# Shaping a minibinder for Haloplanus thioredoxin

The target is a thioredoxin from Haloplanus, one of a family of small proteins that use a pair of cysteines to exchange disulfide bonds with other proteins.

Target sequence: MTVRLLDFYADWCGPCDAQEPILEELLADYEGVELTKIDVDQDQDTANEYQVQSLPTVVVENDDGIVDRFVGVTQRPDIEDALQRAGV

The starting design is a helical minibinder of 74 residues: GDDDDDRNRYRYYYQMFYDNLPYLEEILEETDDEELKEAIEAFLEAAYNSDDNEEDYEILEEYFDEIIELLVAQ

Co-folded model of the target and the binder:
């Protein structure tokens, strides 16, 4: 089971600057999670596919699909819970 | 092609600050750092008084940047 964390951001997104260290610190404790950062200015197709309309948006998914999605800066406990449900 | 990055940014700004209010309210309830509380309250007041325009969003960005600096300094 491959667990993926999708981080939708933009360079001009101030709240994304709060989200980034939360993800970095969290993922330092996990080896089985693939992080993919998606710049909505450079990859609007993927942002549209996931219906991202606000930033930051974090999606946790596995081979079965989307496990959870978080809009706005999201703290570690909620993301960890989603990772565990995704099979970490 | 045309590079409309500023227009894409503008479309996101209002929704973005609105959707991040719950995060700031959570921090305000949890922190005992008075400087951080004051910074968050200043942002919320600026957001309440803002109109949907680029100048007000630049002000909101500055307030949010200060909040981030205070969080990192913890």
């Amino acid at each position: 089971m491959t667990v993926r964390l999708l981080d939708f951001y933009a360079d001009w997104c101030g709240p994304c600057d709060a989200q980034e260290p939360i993800l970095e610190e969290l993922l330092a404790d996990y080896e089985g999670v693939e992080l993919t950062k998606i710049d909505v200015d450079q990859d609007q197709d993927t942002a549209n596919e996931y219906q991202v309309q606000s930033l930051p948006t974090v999606v946790v998914e596995n081979d079965d699909g989307i496990v959870d999605r978080f809009v706005g800066v999201t703290q570690r406990p909620d993301i960890e819970d989603a990772l565990q449900r995704a099979g970490v | 092609g045309d590079d409309d990055d500023d227009r894409n940014r503008y479309r996101y700004y209002y929704q973005m600050f609105y959707d991040n209010l719950p995060y700031l309210e959570e921090i305000l309830e949890e922190t005992d750092d008075e400087e951080l509380k004051e910074a968050i309250e200043a942002f919320l007041e600026a957001a309440y008084n803002s109109d949907d325009n680029e100048e007000d969003y630049e002000i909101l960005e500055e307030y949010f940047d200060e909040i981030i600096e205070l969080l990192v300094a913890q």

The site centers on the target's W12, C13, G14 and P15, part of the classic thioredoxin active-site motif. Around them lie a helical patch at D17 and A18, a loop running from V52 to P56, and the stretch from V71 to Q75. The binder covers this surface with its first and third helices. On helix 1, R9, Y12, Y13 and M16 gather around the target's W12, while D19, N20 and Y23 follow the neighboring loops. Helix 3 contributes F64 and I68.

Every structure and every change in binding described here comes from computation, not measurement. Each trial mutates the best design so far and is compared with it.

## Helix 3 and the far end of helix 1

Trial 1 is F64V, and with it binding is predicted to weaken. In the starting design, the binder's F64 lays its ring against the target's G14 and P15. With valine there, the model cannot place the binder reliably. Glycine has no side chain and leaves the backbone exposed, so a broad, flat ring probably covers this spot in a way that a short, branched residue cannot.

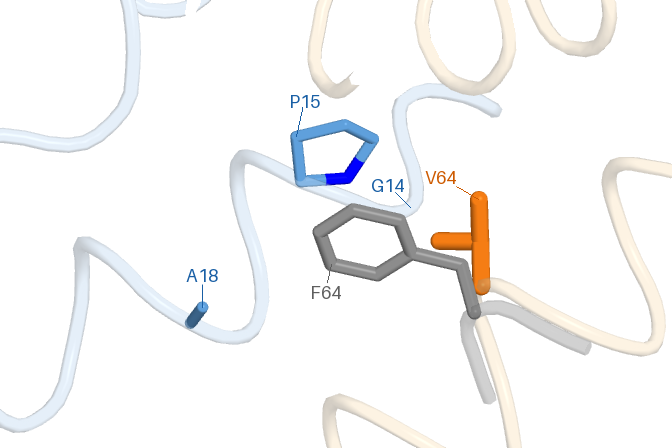
F64V beside the target's G14, P15 and A18 with the two designs superimposed, showing the old side chain in gray, the new one in orange and target residues in blue. Only one of the repeated predictions is pictured each time, with dashes for its possible hydrogen bonds; the text goes by what most predictions agree on, which may be fewer bonds.

In trial 2, the binder bearing Y23F/I68V is predicted to outperform the starting design. F23 keeps the tyrosine's contacts with the target's A18, V73 and Q75, so the hydroxyl looks dispensable. V68 still touches the target's A18 and adds D17, and the binder's E26 gains a hydrogen bond to the target's Q75. Slightly smaller side chains may let the helices settle more comfortably, though neither mutation can be credited alone. Both carry forward.

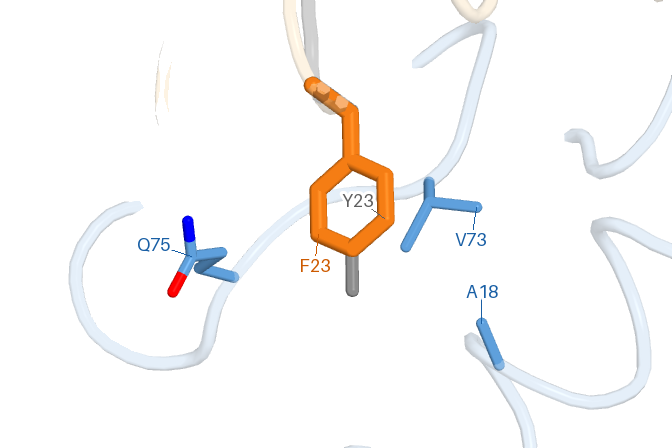
Y23F with the target's A18, V73 and Q75.

Trial 3, N20Y/F64Y/V68Y, renders the binder far less potent in the prediction, and no dependable complex emerges. The binder's N20 normally rests against the target's P15 and G72 and hydrogen bonds to the backbone of L55 and V73. A small amide suits such a slot, and tyrosine is unlikely to reproduce its geometry. The other tyrosines add bulk to helix 3, so crowding could arise in either place.

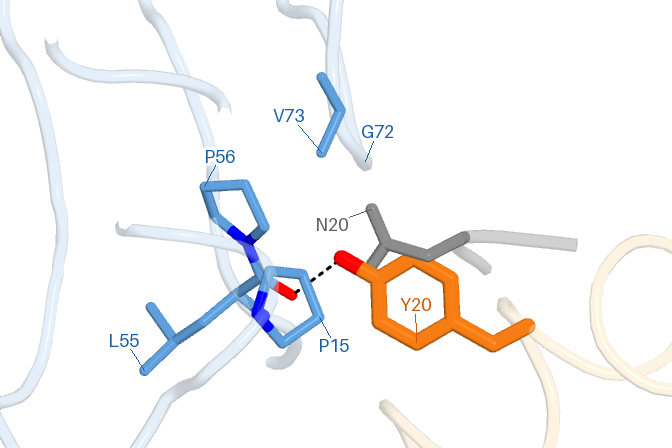
N20Y among the target's P15, L55, P56, G72 and V73.

With E26Q in place in trial 4, the binder is expected to hold the target about as well as before. Glutamine keeps the hydrogen bond to the target's Q75, which suggests that this contact does not need a negative charge. The binder's V68 also slips away from the target's A18 at no apparent net cost. The mutation is not kept here.

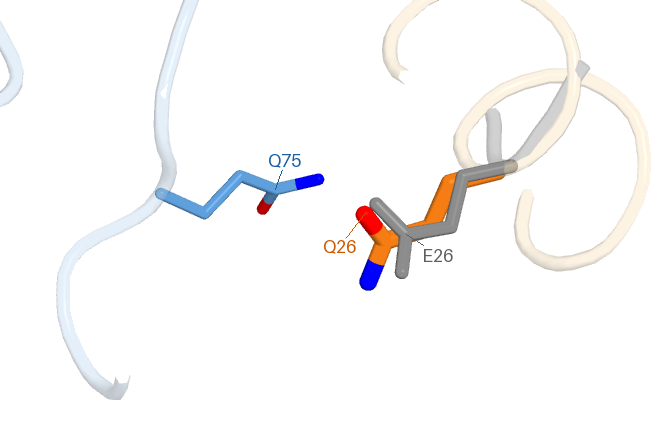
E26Q next to the target's Q75.

Trial 5 applies E26Q/F64Q, and modelled binding is reduced. Q26 again hydrogen bonds to the target's Q75 and now lies snugly against it. Q64 reaches the target's P15 but loses G14, while the binder's V68 shifts from A18 to G14. Since E26Q alone is neutral, F64Q is the likely cause. A flexible, polar chain seems a poor substitute for the ring.

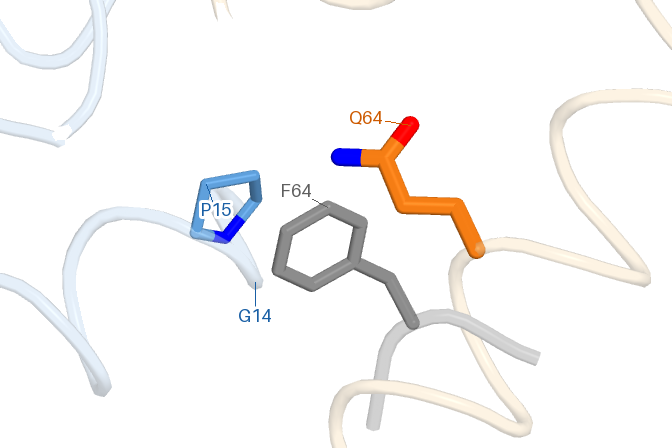
F64Q over the target's G14 and P15.

In trial 6, the F64Y binder is predicted to underperform the best design so far. Tyrosine touches the target's G14 and P15 just as phenylalanine does, so the contacts do not explain the loss. The added hydroxyl may be awkward to accommodate in a nonpolar setting. Evidently an aromatic ring alone is not enough, and F64 stays.

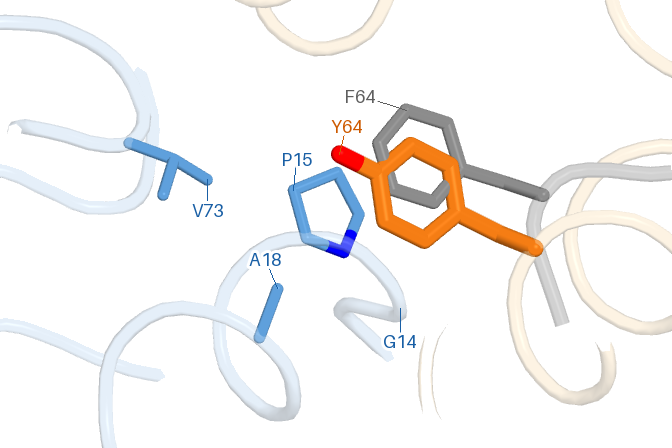
F64Y with the target's G14, P15, A18 and V73.

## Helix 1 along the target's loops

Trial 7, D5N/D19H/F23V, makes the binder much weaker by prediction, and its position on the target becomes uncertain. The binder's D5 has no stable contact to lose. D19, however, hydrogen bonds to the target's S54 and leans on V71, and F23 spans A18, V73 and Q75. Histidine changes the shape and charge of the first anchor, while valine shortens the second. Either could account for the result.

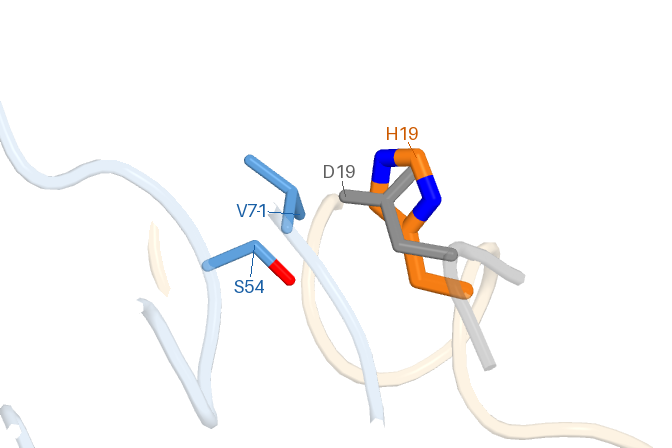
D19H near the target's S54 and V71.

With Y13M/E26Q/V72K in trial 8, the binder is expected to bind better. The contacts offer little explanation. M13 gives up the tyrosine's steady contact with the target's W12, Q26 retains the hydrogen bond to Q75, and K72 only grazes D17. The binder's Y12 and V68 also lose touch with the target's L55 and A18, respectively.

Lysine near the acidic D17 could offer some electrostatic attraction, and both V72K and E26Q make a very acidic binder less negative against an acidic target. That remains an inference, especially as E26Q alone made no clear difference. All three mutations carry forward.

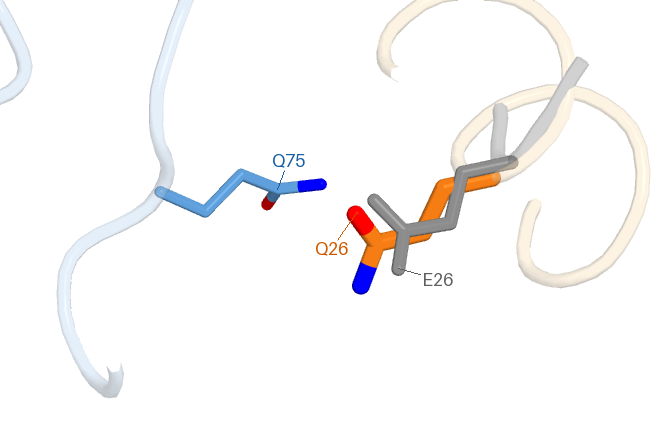
E26Q alongside the target's Q75.

In trial 9, N20L/F23V/E61Q sharply reduces predicted binding and leaves no trustworthy arrangement of the two proteins. Leucine is close to asparagine in size, but its side chain cannot hydrogen bond to the backbone of the target's L55 and V73. Valine again removes the ring at binder position 23. E61 only brushes the target's W12, so the other two mutations are the stronger suspects.

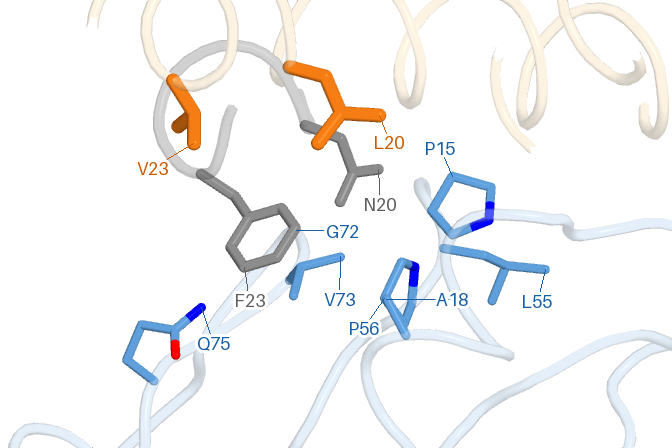
N20L and F23V with the target's P15, A18, L55, P56, G72, V73 and Q75.

In trial 10, the binder bearing N20S/F23L/E30Q falls far behind the best design so far in the modelling, again without a settled binding mode. These substitutions look gentler, since serine stays polar and leucine stays hydrophobic. But serine is probably too short to bridge the target's L55 and V73 backbones, and leucine lacks a flat face. The binder's E30 has only a marginal contact with the target's Q75. The trial cannot separate the three effects.

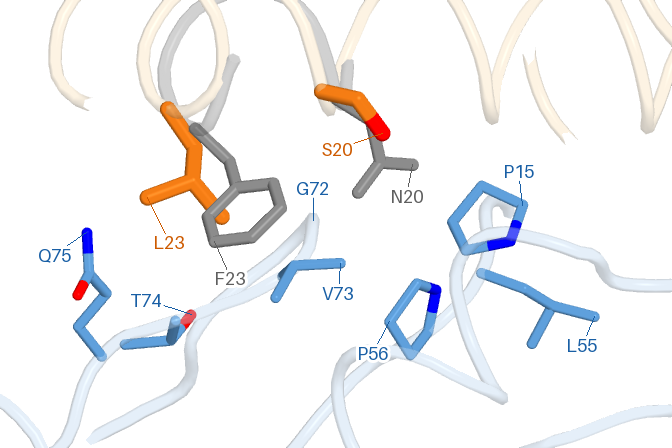
N20S and F23L by the target's P15, L55, P56, G72, V73, T74 and Q75, with the two designs superimposed.

## The start of helix 1 and the surface around the target's W12

Trial 11, D5A/N8R/Q15P, renders the binder more potent in the prediction. Position 5 stays out of steady contact. N8 has no lasting partner either, but the longer R8 reaches the target's Q44, lying against it and forming a hydrogen bond. Where Q15 only skims the target's S54, the binder's new P15 sits against that serine and makes a backbone hydrogen bond to it. The binder's Y12 also gains contacts with the target's V40, V52 and S54.

Proline is usually unwelcome within a helix, but here it may alter the local backbone enough to bring helix 1 closer to the loop. Arginine's reach is an equally plausible contributor. The three mutations are kept together.

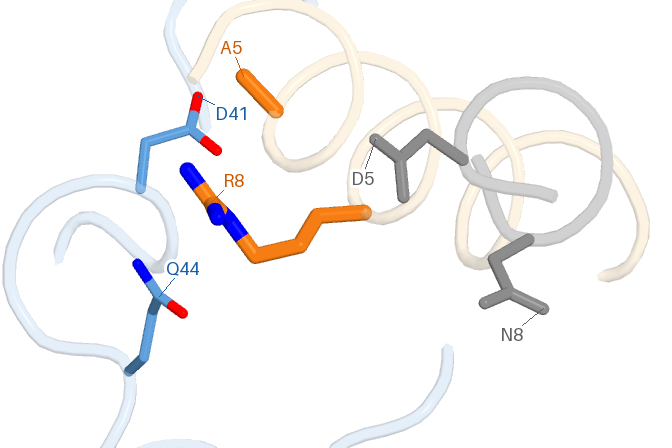
N8R and D5A with the target's D41 and Q44, shown with the two designs superimposed.

With M16F/D19E in trial 12, the binder is expected to bind much worse, and the model finds no convincing fit. The binder's M16 nestles among the target's W12, C13, P15 and L55, and its backbone hydrogen bonds to S54. Flexible methionine can follow an irregular hollow where a rigid ring may clash. Meanwhile, glutamate keeps D19's charge but adds a carbon, which could misalign the hydrogen bond to the target's S54.

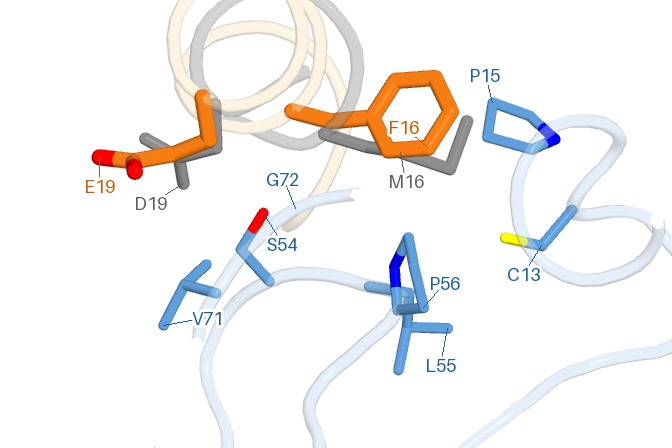
M16F and D19E amid the target's C13, P15, S54, L55, P56, V71 and G72.

Trial 13 applies M13A/E30D/F64E, and computed binding drops steeply, with no reliable placement. In the best design so far, the binder's M13 does contact the target's W12, and alanine is probably too short to do so. E30D alters only a glancing contact with the target's Q75. F64E puts a charge where the ring covers the target's G14 and P15. Given the earlier substitutions at position 64, it is a likely contributor.

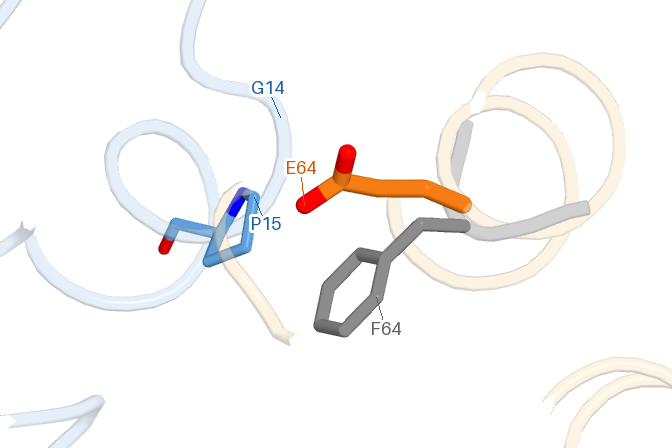
F64E at the target's G14 and P15, with the two designs superimposed.

In trial 14, the R8E/I27V binder is predicted to do worse than the best design so far. E8 loses arginine's hydrogen bond to the target's Q44 and makes only slight contact with it. It also brings a negative charge toward the target's D41, which may repel it. V27 loses isoleucine's faint contact with the target's Q75. The charge reversal looks the more disruptive, although it is not tested alone.

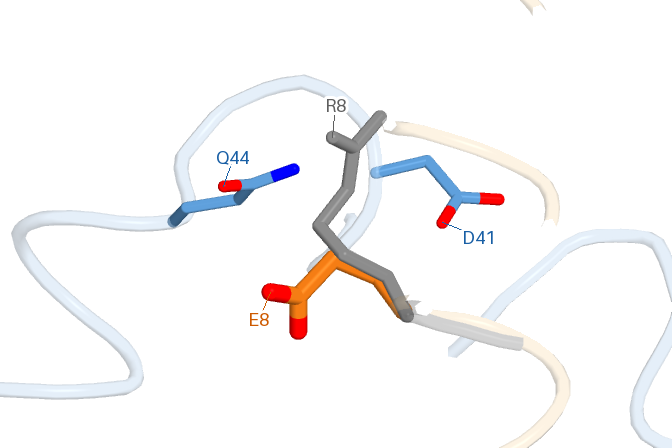
R8E near the target's D41 and Q44.

## In and behind the binding face

Trial 15, Y18R, makes the binder far more potent by prediction. Neither tyrosine nor arginine at this position has a steady contact with the target. The visible change is elsewhere, as the binder's Y12 gains a hydrogen bond to the backbone of the target's V52. Arginine may subtly reposition helix 1 or improve long-range attraction to the acidic target. The gain belongs to this single mutation, although the contacts do not fully explain its size. R18 carries forward.

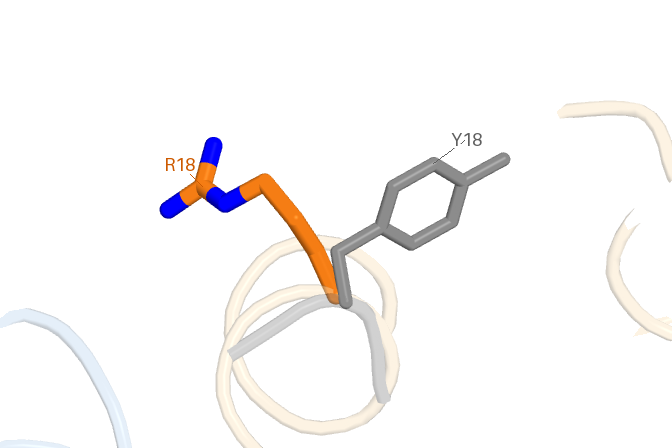
Y18R, with no target residue close enough to be drawn.

With F17H/E38A in trial 16, the binder is expected to bind less well. Neither position holds a steady target contact before or after. Even so, the hydrogen bonds from the binder's Y12 to the target's V52 backbone and from the binder's P15 backbone to S54 both disappear. The binder's E61 gains one to the target's G14 backbone, apparently without making up the difference. One possibility is that F17 supports the binder's own fold, and that a more polar ring lets helix 1 shift.

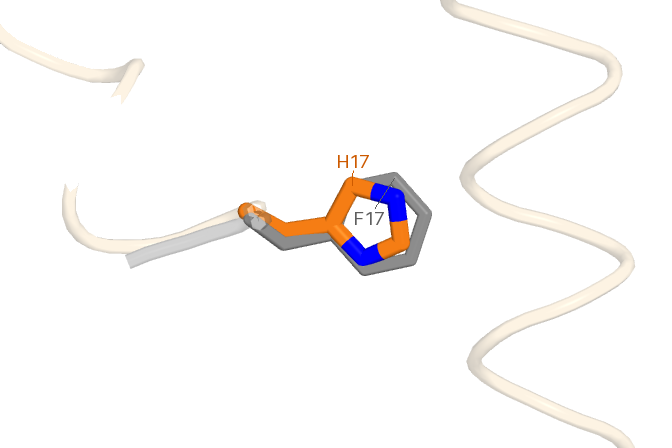
F17H, with no target residue near enough to appear.

Trial 17 applies M16Y/F64Y/V68P, and predicted binding is greatly reduced, leaving the complex poorly defined. Tyrosine brings another rigid ring to the spot where the binder's M16 meets the target's W12, C13 and P15. F64Y is already unfavorable by itself. V68P replaces a residue that touches the target's D17 and may distort helix 3. All three could contribute.

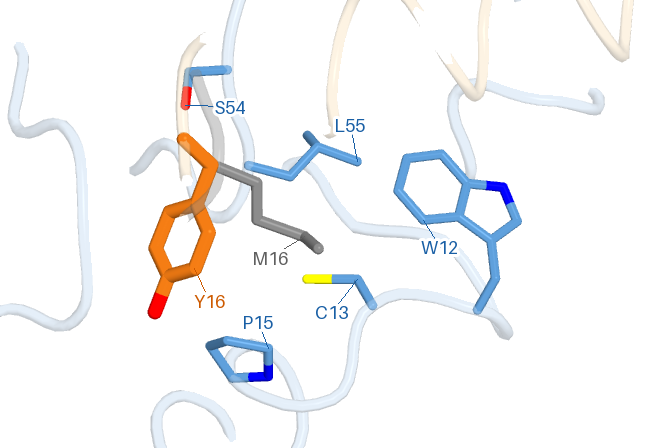
M16Y among the target's W12, C13, P15, S54 and L55.

In trial 18, the binder bearing R9I/D19E/L71K is modelled as far inferior to the best design so far, with no credible docking. Isoleucine replaces the long arginine that lies against the target's W12. Glutamate again lengthens the side chain that meets the target's S54 and V71. Lysine introduces a charge where the binder's L71 lightly touches the target's A18. D19E features in both this trial and trial 12, which makes it suspect, but it always has company.

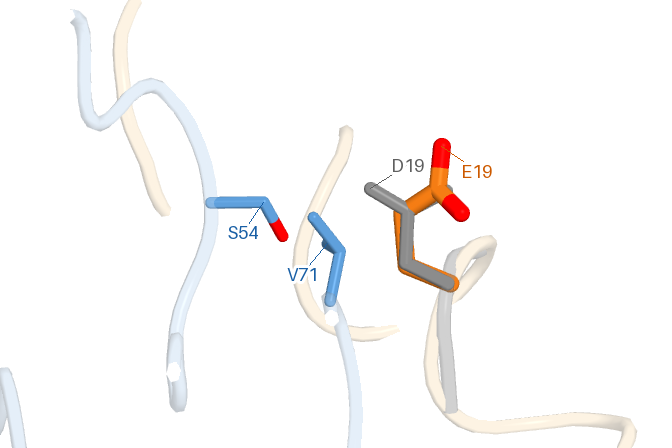
D19E beside the target's S54 and V71.

## The whole interface

The overall best is the design from trial 15, which carries D5A/N8R/Y13M/Q15P/Y18R/Y23F/E26Q/I68V/V72K. It is predicted to bind far better than the starting design, and its interface is modelled with confidence.

Final sequence: GDDDADRRRYRYMYPMFRDNLPFLEQILEETDDEELKEAIEAFLEAAYNSDDNEEDYEILEEYFDEIVELLKAQ

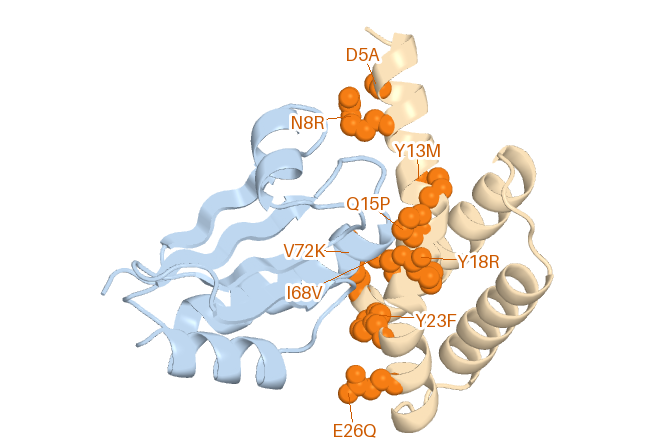
The final complex, with the target in pale blue, the binder in pale orange and side chains that differ from the start as orange spheres.

The predictions favor nonpolar cover over the target's active-site motif. The clearest preference is phenylalanine at binder position 64, over the target's G14 and P15, where even tyrosine does worse. Flexible M16 fits against the target's W12, C13 and P15, while R9, Y12 and M13 surround that tryptophan. Toward the other end, F23 covers the target's A18, V73 and Q75, and V68 meets D17.

Along the loops, the predictions favor precisely sized polar groups. The binder's N20 bonds to the target's L55 and V73 backbones, D19 and the backbone of the binder's P15 bond to S54, and Y12 bonds to the V52 backbone. Position 26 can meet the target's Q75 with either glutamate or glutamine. Positive charge appears welcome at the edges, with R8 touching the target's Q44 and forming a salt bridge with D41 in the final model, and R18 helping without direct contact.

The predictions disfavor smaller, polar or charged replacements for F64. They also argue against rings at position 16, aliphatic residues at 23, an acid at 8, and changes to D19 or N20, although this evidence comes from combined mutations. Positions off the binding face deserve care too, since mutations there can move predicted binding in either direction.